# What Makes an Antibody Better Against a Bacterial PTS Glucose Component?

Target, the glucose-specific EIICBA component of the PTS system from Actinomycetes (possibly one domain of it): MSKVDQILAGLGGPGNIVEVEGCITRLRVEVKDPQQVDQPALKSAGAHGVVMAGNAVQVVVGPTADALAEDINDLL

Starting antibody Fv, heavy chain then light chain, each numbered sequentially from its own first residue: VH: QVQLVQSGAEVRKPGASVKVSCKASGDSFSLSYISWVRQAPGQGLEWMGGIIVIFGFTNYAQAFQGRVTITANESTSTAYMELSSLRSEDTAIYYCAREDLFGYGLHYWGAGTLVTVSS VL: DIQMTQSPSTLSASIGDRVTITCRASEGISNNTAWYQQKPGKAPKLLIYKYNNLNSGAPSRFSGSGSGTDFTLTISSLQPDDFATYYCQQDSHDQLTFGGGTKLEIK

The two are predicted to dock like this:
Amino acid sequence: MSKVDQILAGLGGPGNIVEVEGCITRLRVEVKDPQQVDQPALKSAGAHGVVMAGNAVQVVVGPTADALAEDINDLL
Amino acid sequence: QVQLVQSGAEVRKPGASVKVSCKASGDSFSLSYISWVRQAPGQGLEWMGGIIVIFGFTNYAQAFQGRVTITANESTSTAYMELSSLRSEDTAIYYCAREDLFGYGLHYWGAGTLVTVSS
Amino acid sequence: DIQMTQSPSTLSASIGDRVTITCRASEGISNNTAWYQQKPGKAPKLLIYKYNNLNSGAPSRFSGSGSGTDFTLTISSLQPDDFATYYCQQDSHDQLTFGGGTKLEIK
Repeated sequence: MSKVDQILAGLGGPGNIVEVEGCITRLRVEVKDPQQVDQPALKSAGAHGVVMAGNAVQVVVGPTADALAEDINDLL
Repeated sequence: QVQLVQSGAEVRKPGASVKVSCKASGDSFSLSYISWVRQAPGQGLEWMGGIIVIFGFTNYAQAFQGRVTITANESTSTAYMELSSLRSEDTAIYYCAREDLFGYGLHYWGAGTLVTVSS
Repeated sequence: DIQMTQSPSTLSASIGDRVTITCRASEGISNNTAWYQQKPGKAPKLLIYKYNNLNSGAPSRFSGSGSGTDFTLTISSLQPDDFATYYCQQDSHDQLTFGGGTKLEIK
């Protein structure tokens, strides 16, 4: 299972994602249902940290953030 | 209301190091991205690096990799930037600036710290 | 690294003029661009975030536009308080990158 697939699953799957964009070393994500976000799964996928405020999710992934965001958006 | 209070002006000789502090007032310091931006006399803004405070996660501009260290202390709401192996070209005003992790843009800036490197 | 080329580097204009400043990235970047105003001896001040959102407290005569590699700051009717240096900024590709600045001067 690819890192992209693991991050998508941890965010509740493609159907749970409204928006994803890269920001330096983190993914800025808007989700439909924050209850579907699995923070332990995101950390197991290699996230350095996860923080949430309502439907907004920040996933710290390091210098590959823009590439990951691009790959995620290709699967939406 | 958020304010960023920076440490005072510094004078150093080439080859030395300098450490500038940036104390935040207000809430939510942990949910901040703190950037360090310098401006040499008559020049533009140059980003040096930043830190996601809650995770202690840093990233640095390529030009400063290996010379800059950025840290934060959540208990004192203070960020630090240390620049080593100083050269005369490092003479500049050093700003700290803060972006809320769930916001966009560097909304809060310190007043700057003048660092002068002279032999 | 992403290069942000700001043009013009210096702009002379009169009060009441419509002013346009452009910023071009060397590669495609996201719309997470920002514009800052800086006056001599002062820290920069955020005007525009996420390419076209006016920061609270910034005058409504400022607006932003653009996409891809090209972003623009517009001042609809120049006021005396607007004579300053303006910087664009991007945050794609693991870097915060500022443009070189545009000094806006009285004609």

Every structure and every outcome below is computed; none of it has been measured in an assay.

## 1. Light D91T and light S92I

What happens when two neighbors in CDR-L3, the light chain's third binding loop, change together: D91 to threonine and S92 to isoleucine?

Prediction: affinity decreases. In the starting design, D91 lies against target I24 and shares a backbone-to-backbone hydrogen bond with it. T91 only grazes G22, C23 and I24. I92 does settle on G22, where S92 had just a faint contact with D66. The weaker hold on I24 probably costs more than I92 brings, though the pair can't be separated here. The starting design remains the working design.

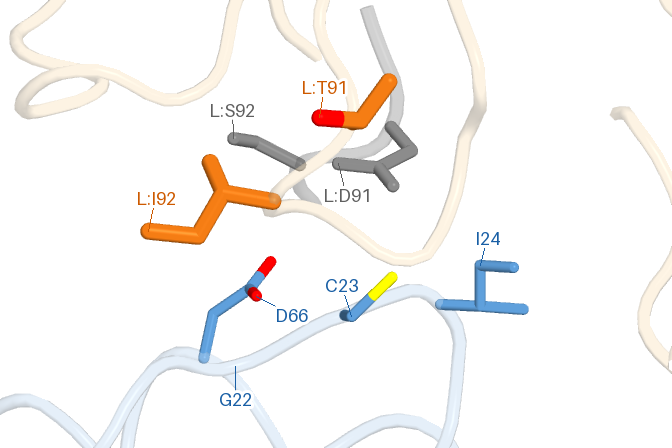
Close-up of light D91T and S92I near target residues G22, C23, I24 and D66, with the old side chains gray, the new ones orange and the target blue. Dashes in these pictures mark polar contacts in a single prediction; the text follows the consensus of the predictions, so the two can differ.

## 2. Light D91E

What if light D91 instead becomes glutamate, which keeps the negative charge and adds length?

Prediction: the change is harmless, with affinity about the same. E91 still rests against target I24, but the backbone hydrogen bond is gone. Heavy E99 also loses its salt bridge with R26, and light L96 its contact with I24. Keeping both the acid and the I24 contact may offset those losses. The working design is unchanged.

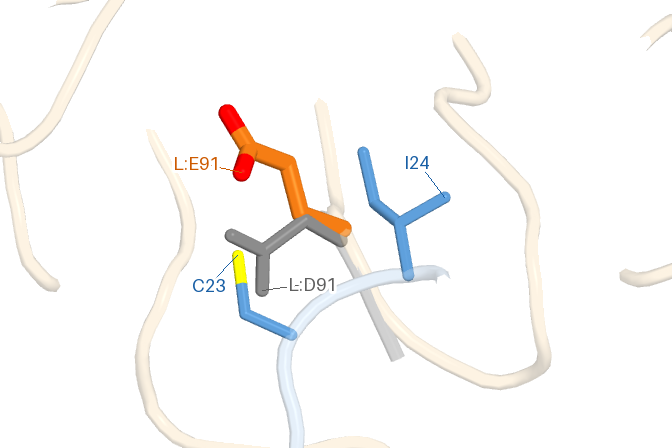
Close-up of light D91E beside target residues C23 and I24.

## 3. Heavy L101I

Heavy L101 sits in CDR-H3, the heavy chain's third loop. How does isoleucine, equally greasy but branched differently, compare?

Prediction: this change is harmful. L101 lies on target R26, while its backbone hydrogen-bonds to R28 and Q58. I101 keeps all of that and adds a backbone bond to R26 and contact with Q58. The listed contacts therefore don't explain the drop; the different branching may fit less well. L101 stays.

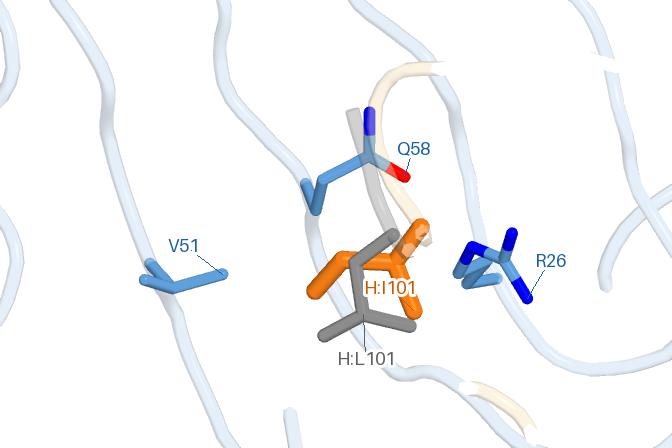
Close-up of heavy L101I with target residues R26, V51 and Q58.

## 4. Heavy F55L and heavy F57M

Two phenylalanines in CDR-H2, the heavy chain's second loop, become flexible aliphatic side chains. What does the model make of F55L with F57M?

Prediction: affinity decreases sharply. F55 covers target G49, V50 and V60; L55 reaches G49 and V51 instead. F57 touches T25, H48, V60 and G62, and M57 keeps only H48 and V60. Losing two broad aromatic rings from this largely apolar patch is a likely reason, but the pair doesn't show which loss matters more. Neither change is kept.

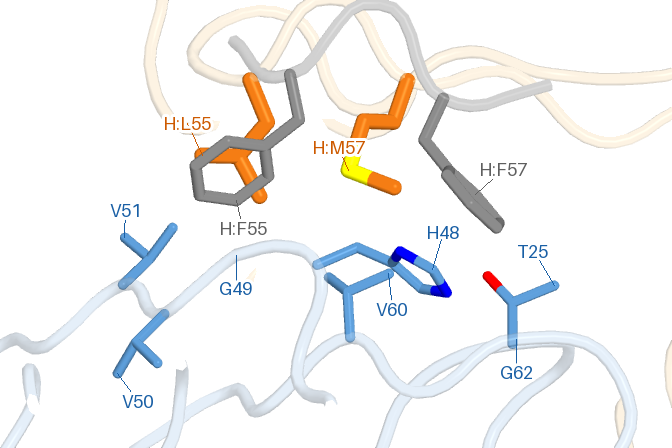
Close-up of heavy F55L and F57M among target residues T25, H48, G49, V50, V51, V60 and G62.

## 5. Heavy L101Q and heavy G103D

In CDR-H3, leucine 101 becomes polar glutamine and glycine 103 becomes acidic aspartate. Where does that leave the candidate?

Prediction: the pair is strongly harmful. Q101 keeps the backbone hydrogen bonds to target R28 and Q58 but no longer lies on R26. D103 loses G103's backbone bond to R28 and merely brushes that residue. New contacts from heavy L31, Y33 and I52 don't make up for it. Swapping a greasy side chain for a polar one at 101 may contribute, but G103D is not isolated. The working design carries on as before.

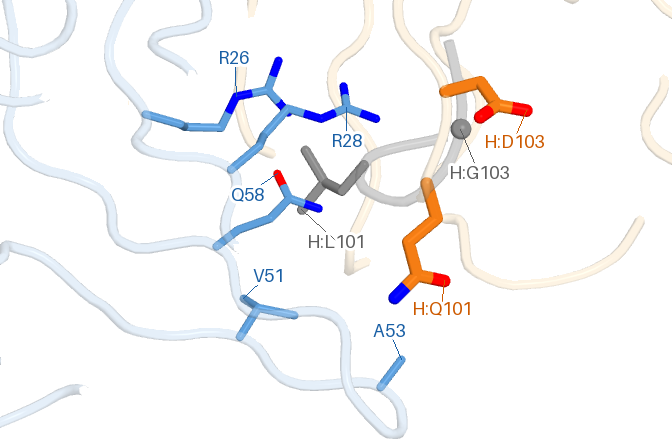
Close-up of heavy L101Q and G103D near target residues R26, R28, V51, A53 and Q58.

## 6. Heavy F102H and heavy Y104W

What if F102, in CDR-H3, becomes histidine while nearby Y104 becomes the larger tryptophan?

Prediction: affinity decreases. F102 spans target V51, M52, A53, A56 and Q58, whereas H102 retains only A56. W104 touches E21 and R28 but gives up Y104's hydrogen bond to E21. Histidine is smaller and more polar than phenylalanine, so it probably suits this mostly apolar surface less well. The two effects remain tangled, and both original residues stay.

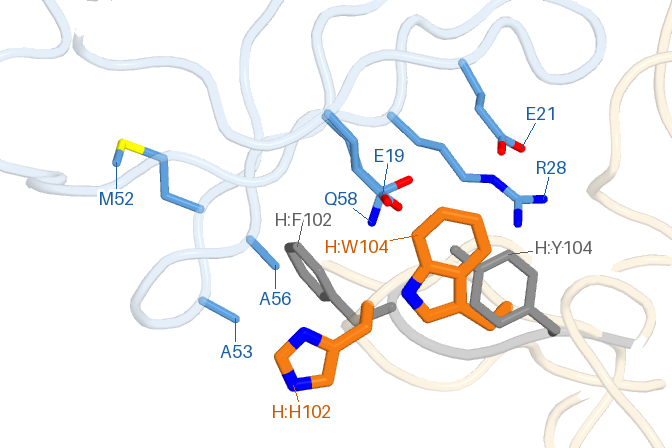
Close-up of heavy F102H and Y104W with target residues E19, E21, R28, M52, A53, A56 and Q58.

## 7. Heavy N59L and heavy Y104K

Here CDR-H2 gains a greasy leucine at 59, while CDR-H3 gains a positively charged lysine at 104. How does the combination fare?

Prediction: together, these changes are harmful. L59 does widen the contact, touching target I24 as well as the T25 that N59 already meets. K104, however, has no steady contact, so the hydrogen bond to E21 and the contact with R28 both vanish. Lysine near positively charged R28 is a plausible problem. The working design keeps N59 and Y104.

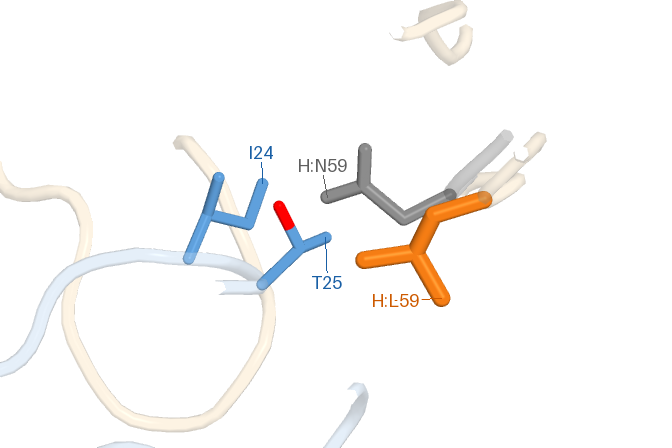
Close-up of heavy N59L beside target residues I24 and T25.

## 8. Heavy F55L and heavy Y104Q

What does F55L do when paired with glutamine at 104?

Prediction: a large drop in affinity. L55 touches target G49, V51 and V60, giving up V50. Q104 only skims R28 and loses the hydrogen bond to E21. Both changes remove an aromatic ring, which may be the shared weakness, though neither is tested alone. Nothing is carried forward.

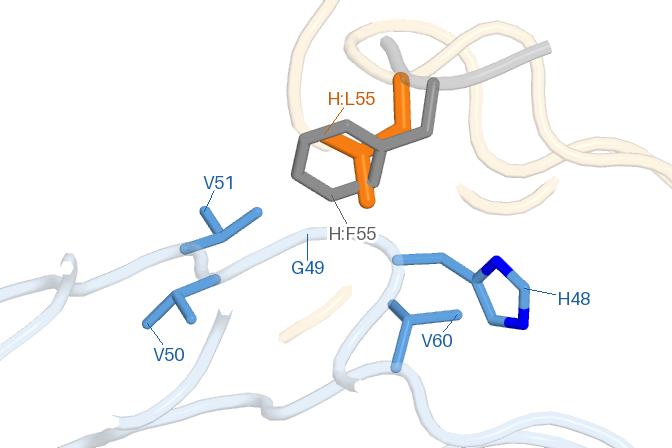
Close-up of heavy F55L near target residues H48, G49, V50, V51 and V60.

## 9. Heavy F57Y

In CDR-H2, how does heavy F57 compare with tyrosine, the same ring plus a hydroxyl?

Prediction: affinity holds steady. Y57 still covers target T25, H48 and V60 and loses only G62. Because the aromatic ring is preserved, most of the contact probably is too. The change is harmless but not adopted.

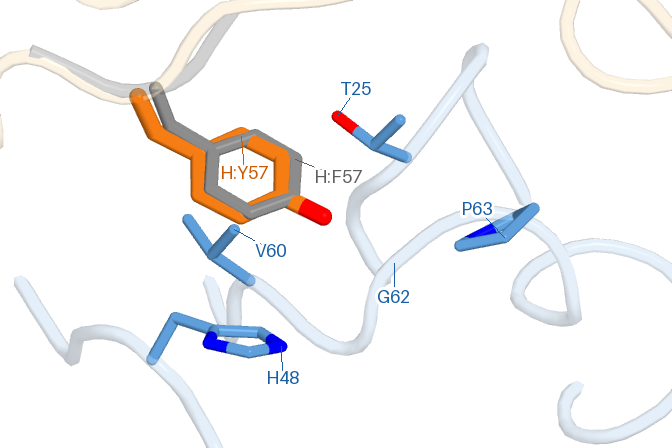
Close-up of heavy F57Y with target residues T25, H48, V60, G62 and P63.

## 10. Heavy Y33W and heavy F102L

Y33, in the first heavy loop CDR-H1, becomes tryptophan, and F102 in CDR-H3 becomes leucine. What is the net effect?

Prediction: these changes are very harmful as a pair. W33 touches target R26 in addition to Y33's partner, I24. L102, though, keeps only A56 from F102's broad set of V51, M52, A53, A56 and Q58. Light D91 gains a salt bridge with R28, yet affinity still falls. Leucine's smaller, non-aromatic side chain probably covers too little here. The working design doesn't move.

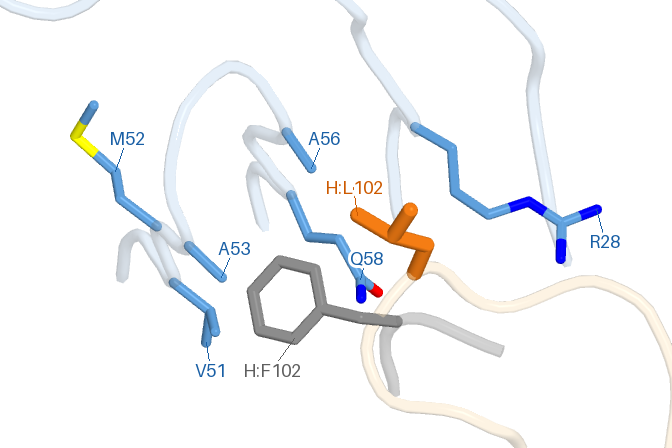
Close-up of heavy F102L among target residues R28, V51, M52, A53, A56 and Q58.

## 11. Heavy F57Y and light N32T

What if F57Y returns, now with threonine at light position 32 in CDR-L1, the light chain's first loop?

Prediction: affinity is essentially unchanged. Y57 matches all of F57's contacts: target T25, H48, V60 and G62. T32, like N32, only skims E21. With so little altered at the interface, a flat result is unsurprising. The candidate is set aside.

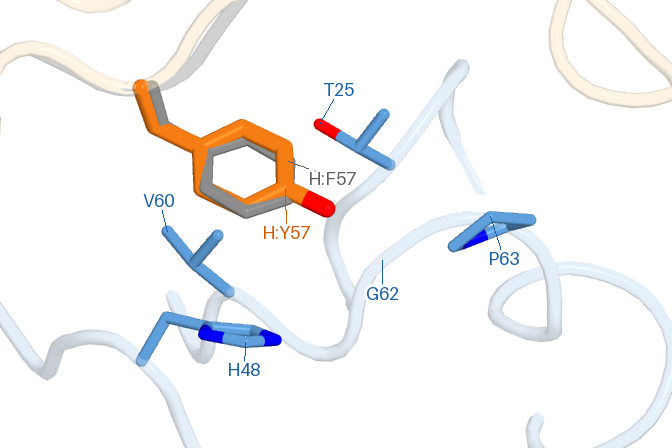
Close-up of heavy F57Y near target residues T25, H48, V60, G62 and P63.

## 12. Heavy F55Y and light D91E

Tyrosine replaces F55 in CDR-H2, alongside the D91E change in CDR-L3. Which way does affinity go?

Prediction: it decreases. Y55 gains a hydrogen bond to the backbone of target V50 and contact with V51, but loses V60. E91 stays on I24 without D91's backbone bond. Since D91E alone is neutral in this same design, suspicion falls on F55Y: a polar hydroxyl may sit poorly in an apolar patch. F55 and D91 both stay.

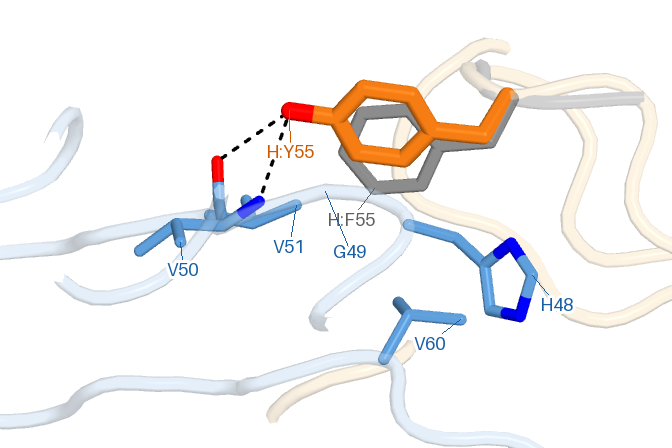
Close-up of heavy F55Y with target residues H48, G49, V50, V51 and V60.

## 13. Light D94A

What if D94, in CDR-L3, is cut back to alanine, losing its charge?

Prediction: this change is helpful. A94 still rests against target P63, as D94 does. Heavy E99 loses its salt bridge with R26, so the contact changes alone don't account for the gain. A small, uncharged side chain may simply suit proline better than an acid. D94A enters the working design.

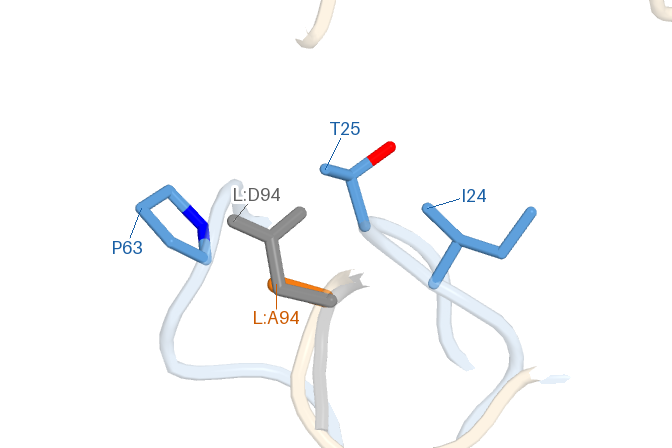
Close-up of light D94A beside target residues I24, T25 and P63.

## 14. Heavy F57Y and light N32L

On top of D94A, what do F57Y and a greasy leucine at light position 32 do?

Prediction: affinity increases. N32 only grazes target C23, while L32 lies firmly on both C23 and E21. Y57 keeps T25, H48 and V60. Heavy E99 regains its salt bridge with R26, and light H93 still bonds to D66, now through its side chain. F57Y was neutral earlier, so L32's extra apolar contact is the likelier source, though that earlier test lacked D94A. Both changes join the working design.

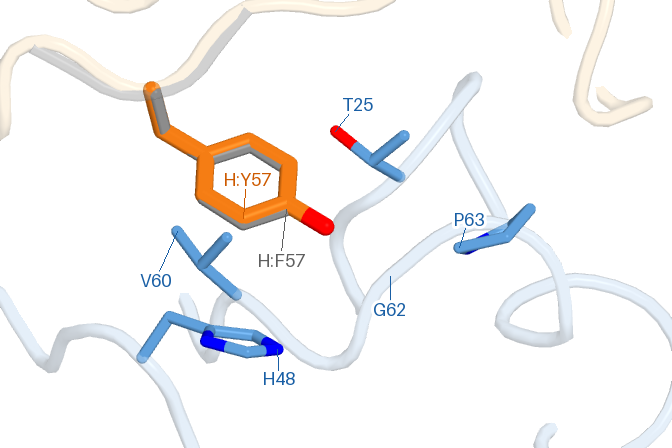
Close-up of heavy F57Y among target residues T25, H48, V60, G62 and P63.

## 15. Light K50Y and light D91V

K50, in CDR-L2, becomes tyrosine while D91, in CDR-L3, becomes valine, so two charged side chains disappear. What follows?

Prediction: affinity collapses. The model no longer places this candidate reliably, so its new contacts can't be read. Before the change, K50 lies close to target E19 and E21, and D91 holds I24. Removing a positive charge beside two acids is a plausible part of the harm, but the pair leaves it unproven. K50 and D91 remain.

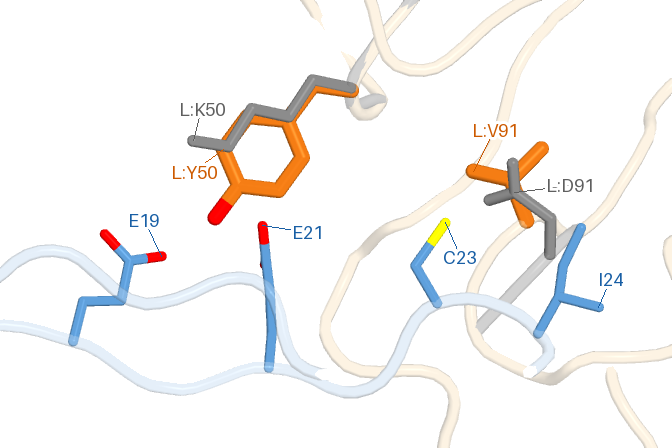
Close-up of light K50Y and D91V, laid onto the earlier design's pose, near target residues E19, E21, C23 and I24.

## 16. Heavy N59S and light L96F

How does the working design respond to a shorter serine at heavy 59 in CDR-H2 and a bulkier phenylalanine at light 96 in CDR-L3?

Prediction: the combination is severely harmful. S59 only brushes target I24 and T25, where N59 rests on T25. F96 still lies against I24, as L96 does. Serine's smaller size may explain the lost contact, but nothing listed explains so large a fall. Both changes are dropped.

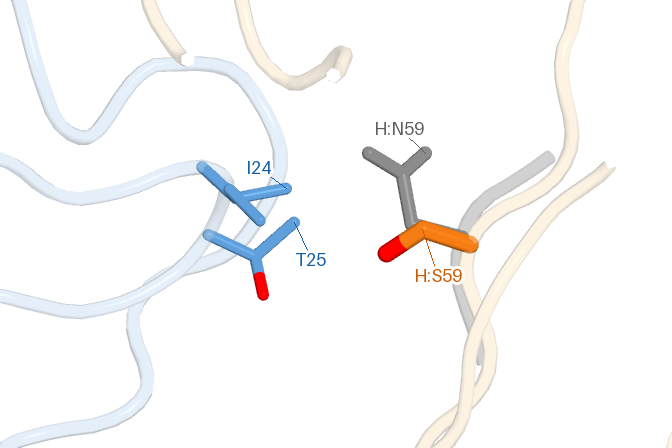
Close-up of heavy N59S beside target residues I24 and T25.

## 17. Heavy G103E and light D91E

Glutamate goes in twice, at heavy 103 in CDR-H3 and light 91 in CDR-L3. What does the added acid do?

Prediction: affinity increases. E103 keeps G103's backbone hydrogen bond to target R28. E91 keeps the backbone bond and contact with I24, and adds C23. Light K50 now forms a salt bridge with E21, and light S92 a backbone bond with I24, while heavy E99 loses R26. Extra negative charge near the target's arginines may help, but the pair doesn't isolate it. Both changes are carried forward.

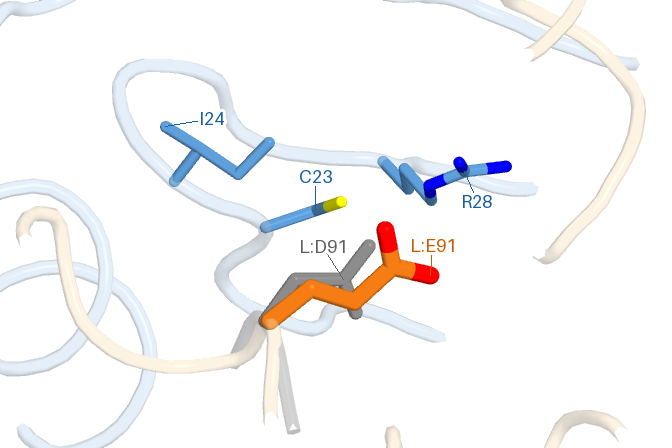
Close-up of light D91E with target residues C23, I24 and R28.

## 18. Heavy F55Y and heavy Y104H

F55Y appears again, this time with histidine at 104. Does the newer background alter the picture?

Prediction: the pair is harmful. Y55 again bonds to the backbone of target V50 and touches V51 while losing V60. H104 hydrogen-bonds to both E21 and R28, yet affinity falls. As before, the hydroxyl in an apolar patch is a possible cause, though Y104H may contribute. The working design stands.

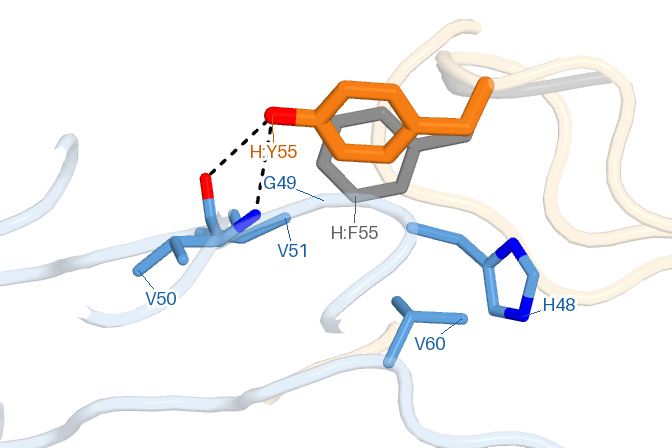
Close-up of heavy F55Y near target residues H48, G49, V50, V51 and V60.

## The final design

The best design overall carries heavy F57Y and G103E with light N32L, D91E and D94A. Its predicted affinity is far higher than the starting design's, and its modelled interface is confident.

Final design, heavy chain then light chain: VH: QVQLVQSGAEVRKPGASVKVSCKASGDSFSLSYISWVRQAPGQGLEWMGGIIVIFGYTNYAQAFQGRVTITANESTSTAYMELSSLRSEDTAIYYCAREDLFEYGLHYWGAGTLVTVSS VL: DIQMTQSPSTLSASIGDRVTITCRASEGISNLTAWYQQKPGKAPKLLIYKYNNLNSGAPSRFSGSGSGTDFTLTISSLQPDDFATYYCQQESHAQLTFGGGTKLEIK

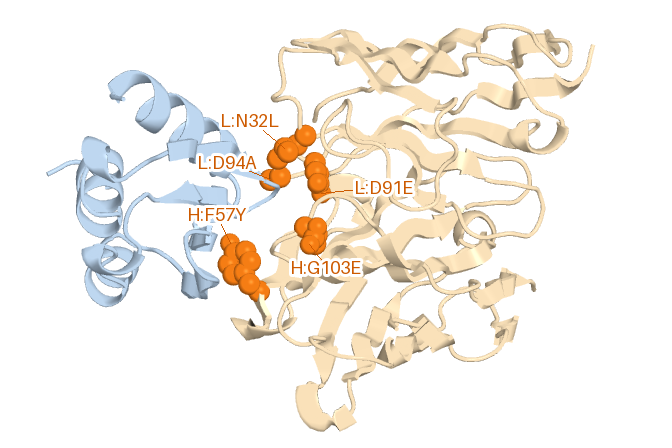
The whole final complex, with the target pale blue, the binder pale orange and the side chains that differ from the start shown as orange spheres.

## What this target wants from a binder

The predictions favor broad aromatic side chains from the heavy chain. Phenylalanine at 55 covers G49, V50 and V60; leucine and tyrosine there appear only in weaker candidates, always alongside another change. Phenylalanine at 102 covers the stretch from V51 to Q58, and histidine and leucine keep little of it. Position 57 accepts phenylalanine or tyrosine. At 101, leucine is favored over isoleucine, which is worse on its own.

Charge should complement the target. Light K50 faces E19 and E21, and heavy E99 pairs with R28 and sometimes R26. Light 91 favors an acid that also holds I24: glutamate is neutral alone and part of a helpful pair, while threonine and valine occur only in harmful ones. Glutamate at heavy 103 looks promising but is untested alone.

Around the edges, the light chain favors small and apolar at 94, against P63, and probably leucine at 32, against E21 and C23. Tyrosine at heavy 104, which bonds to E21, and asparagine at heavy 59 are the safer choices, though their replacements are never tested alone. The main things to avoid are trimming the heavy chain's aromatic rings, adding polarity to its apolar patch and removing the charges that face the target's own.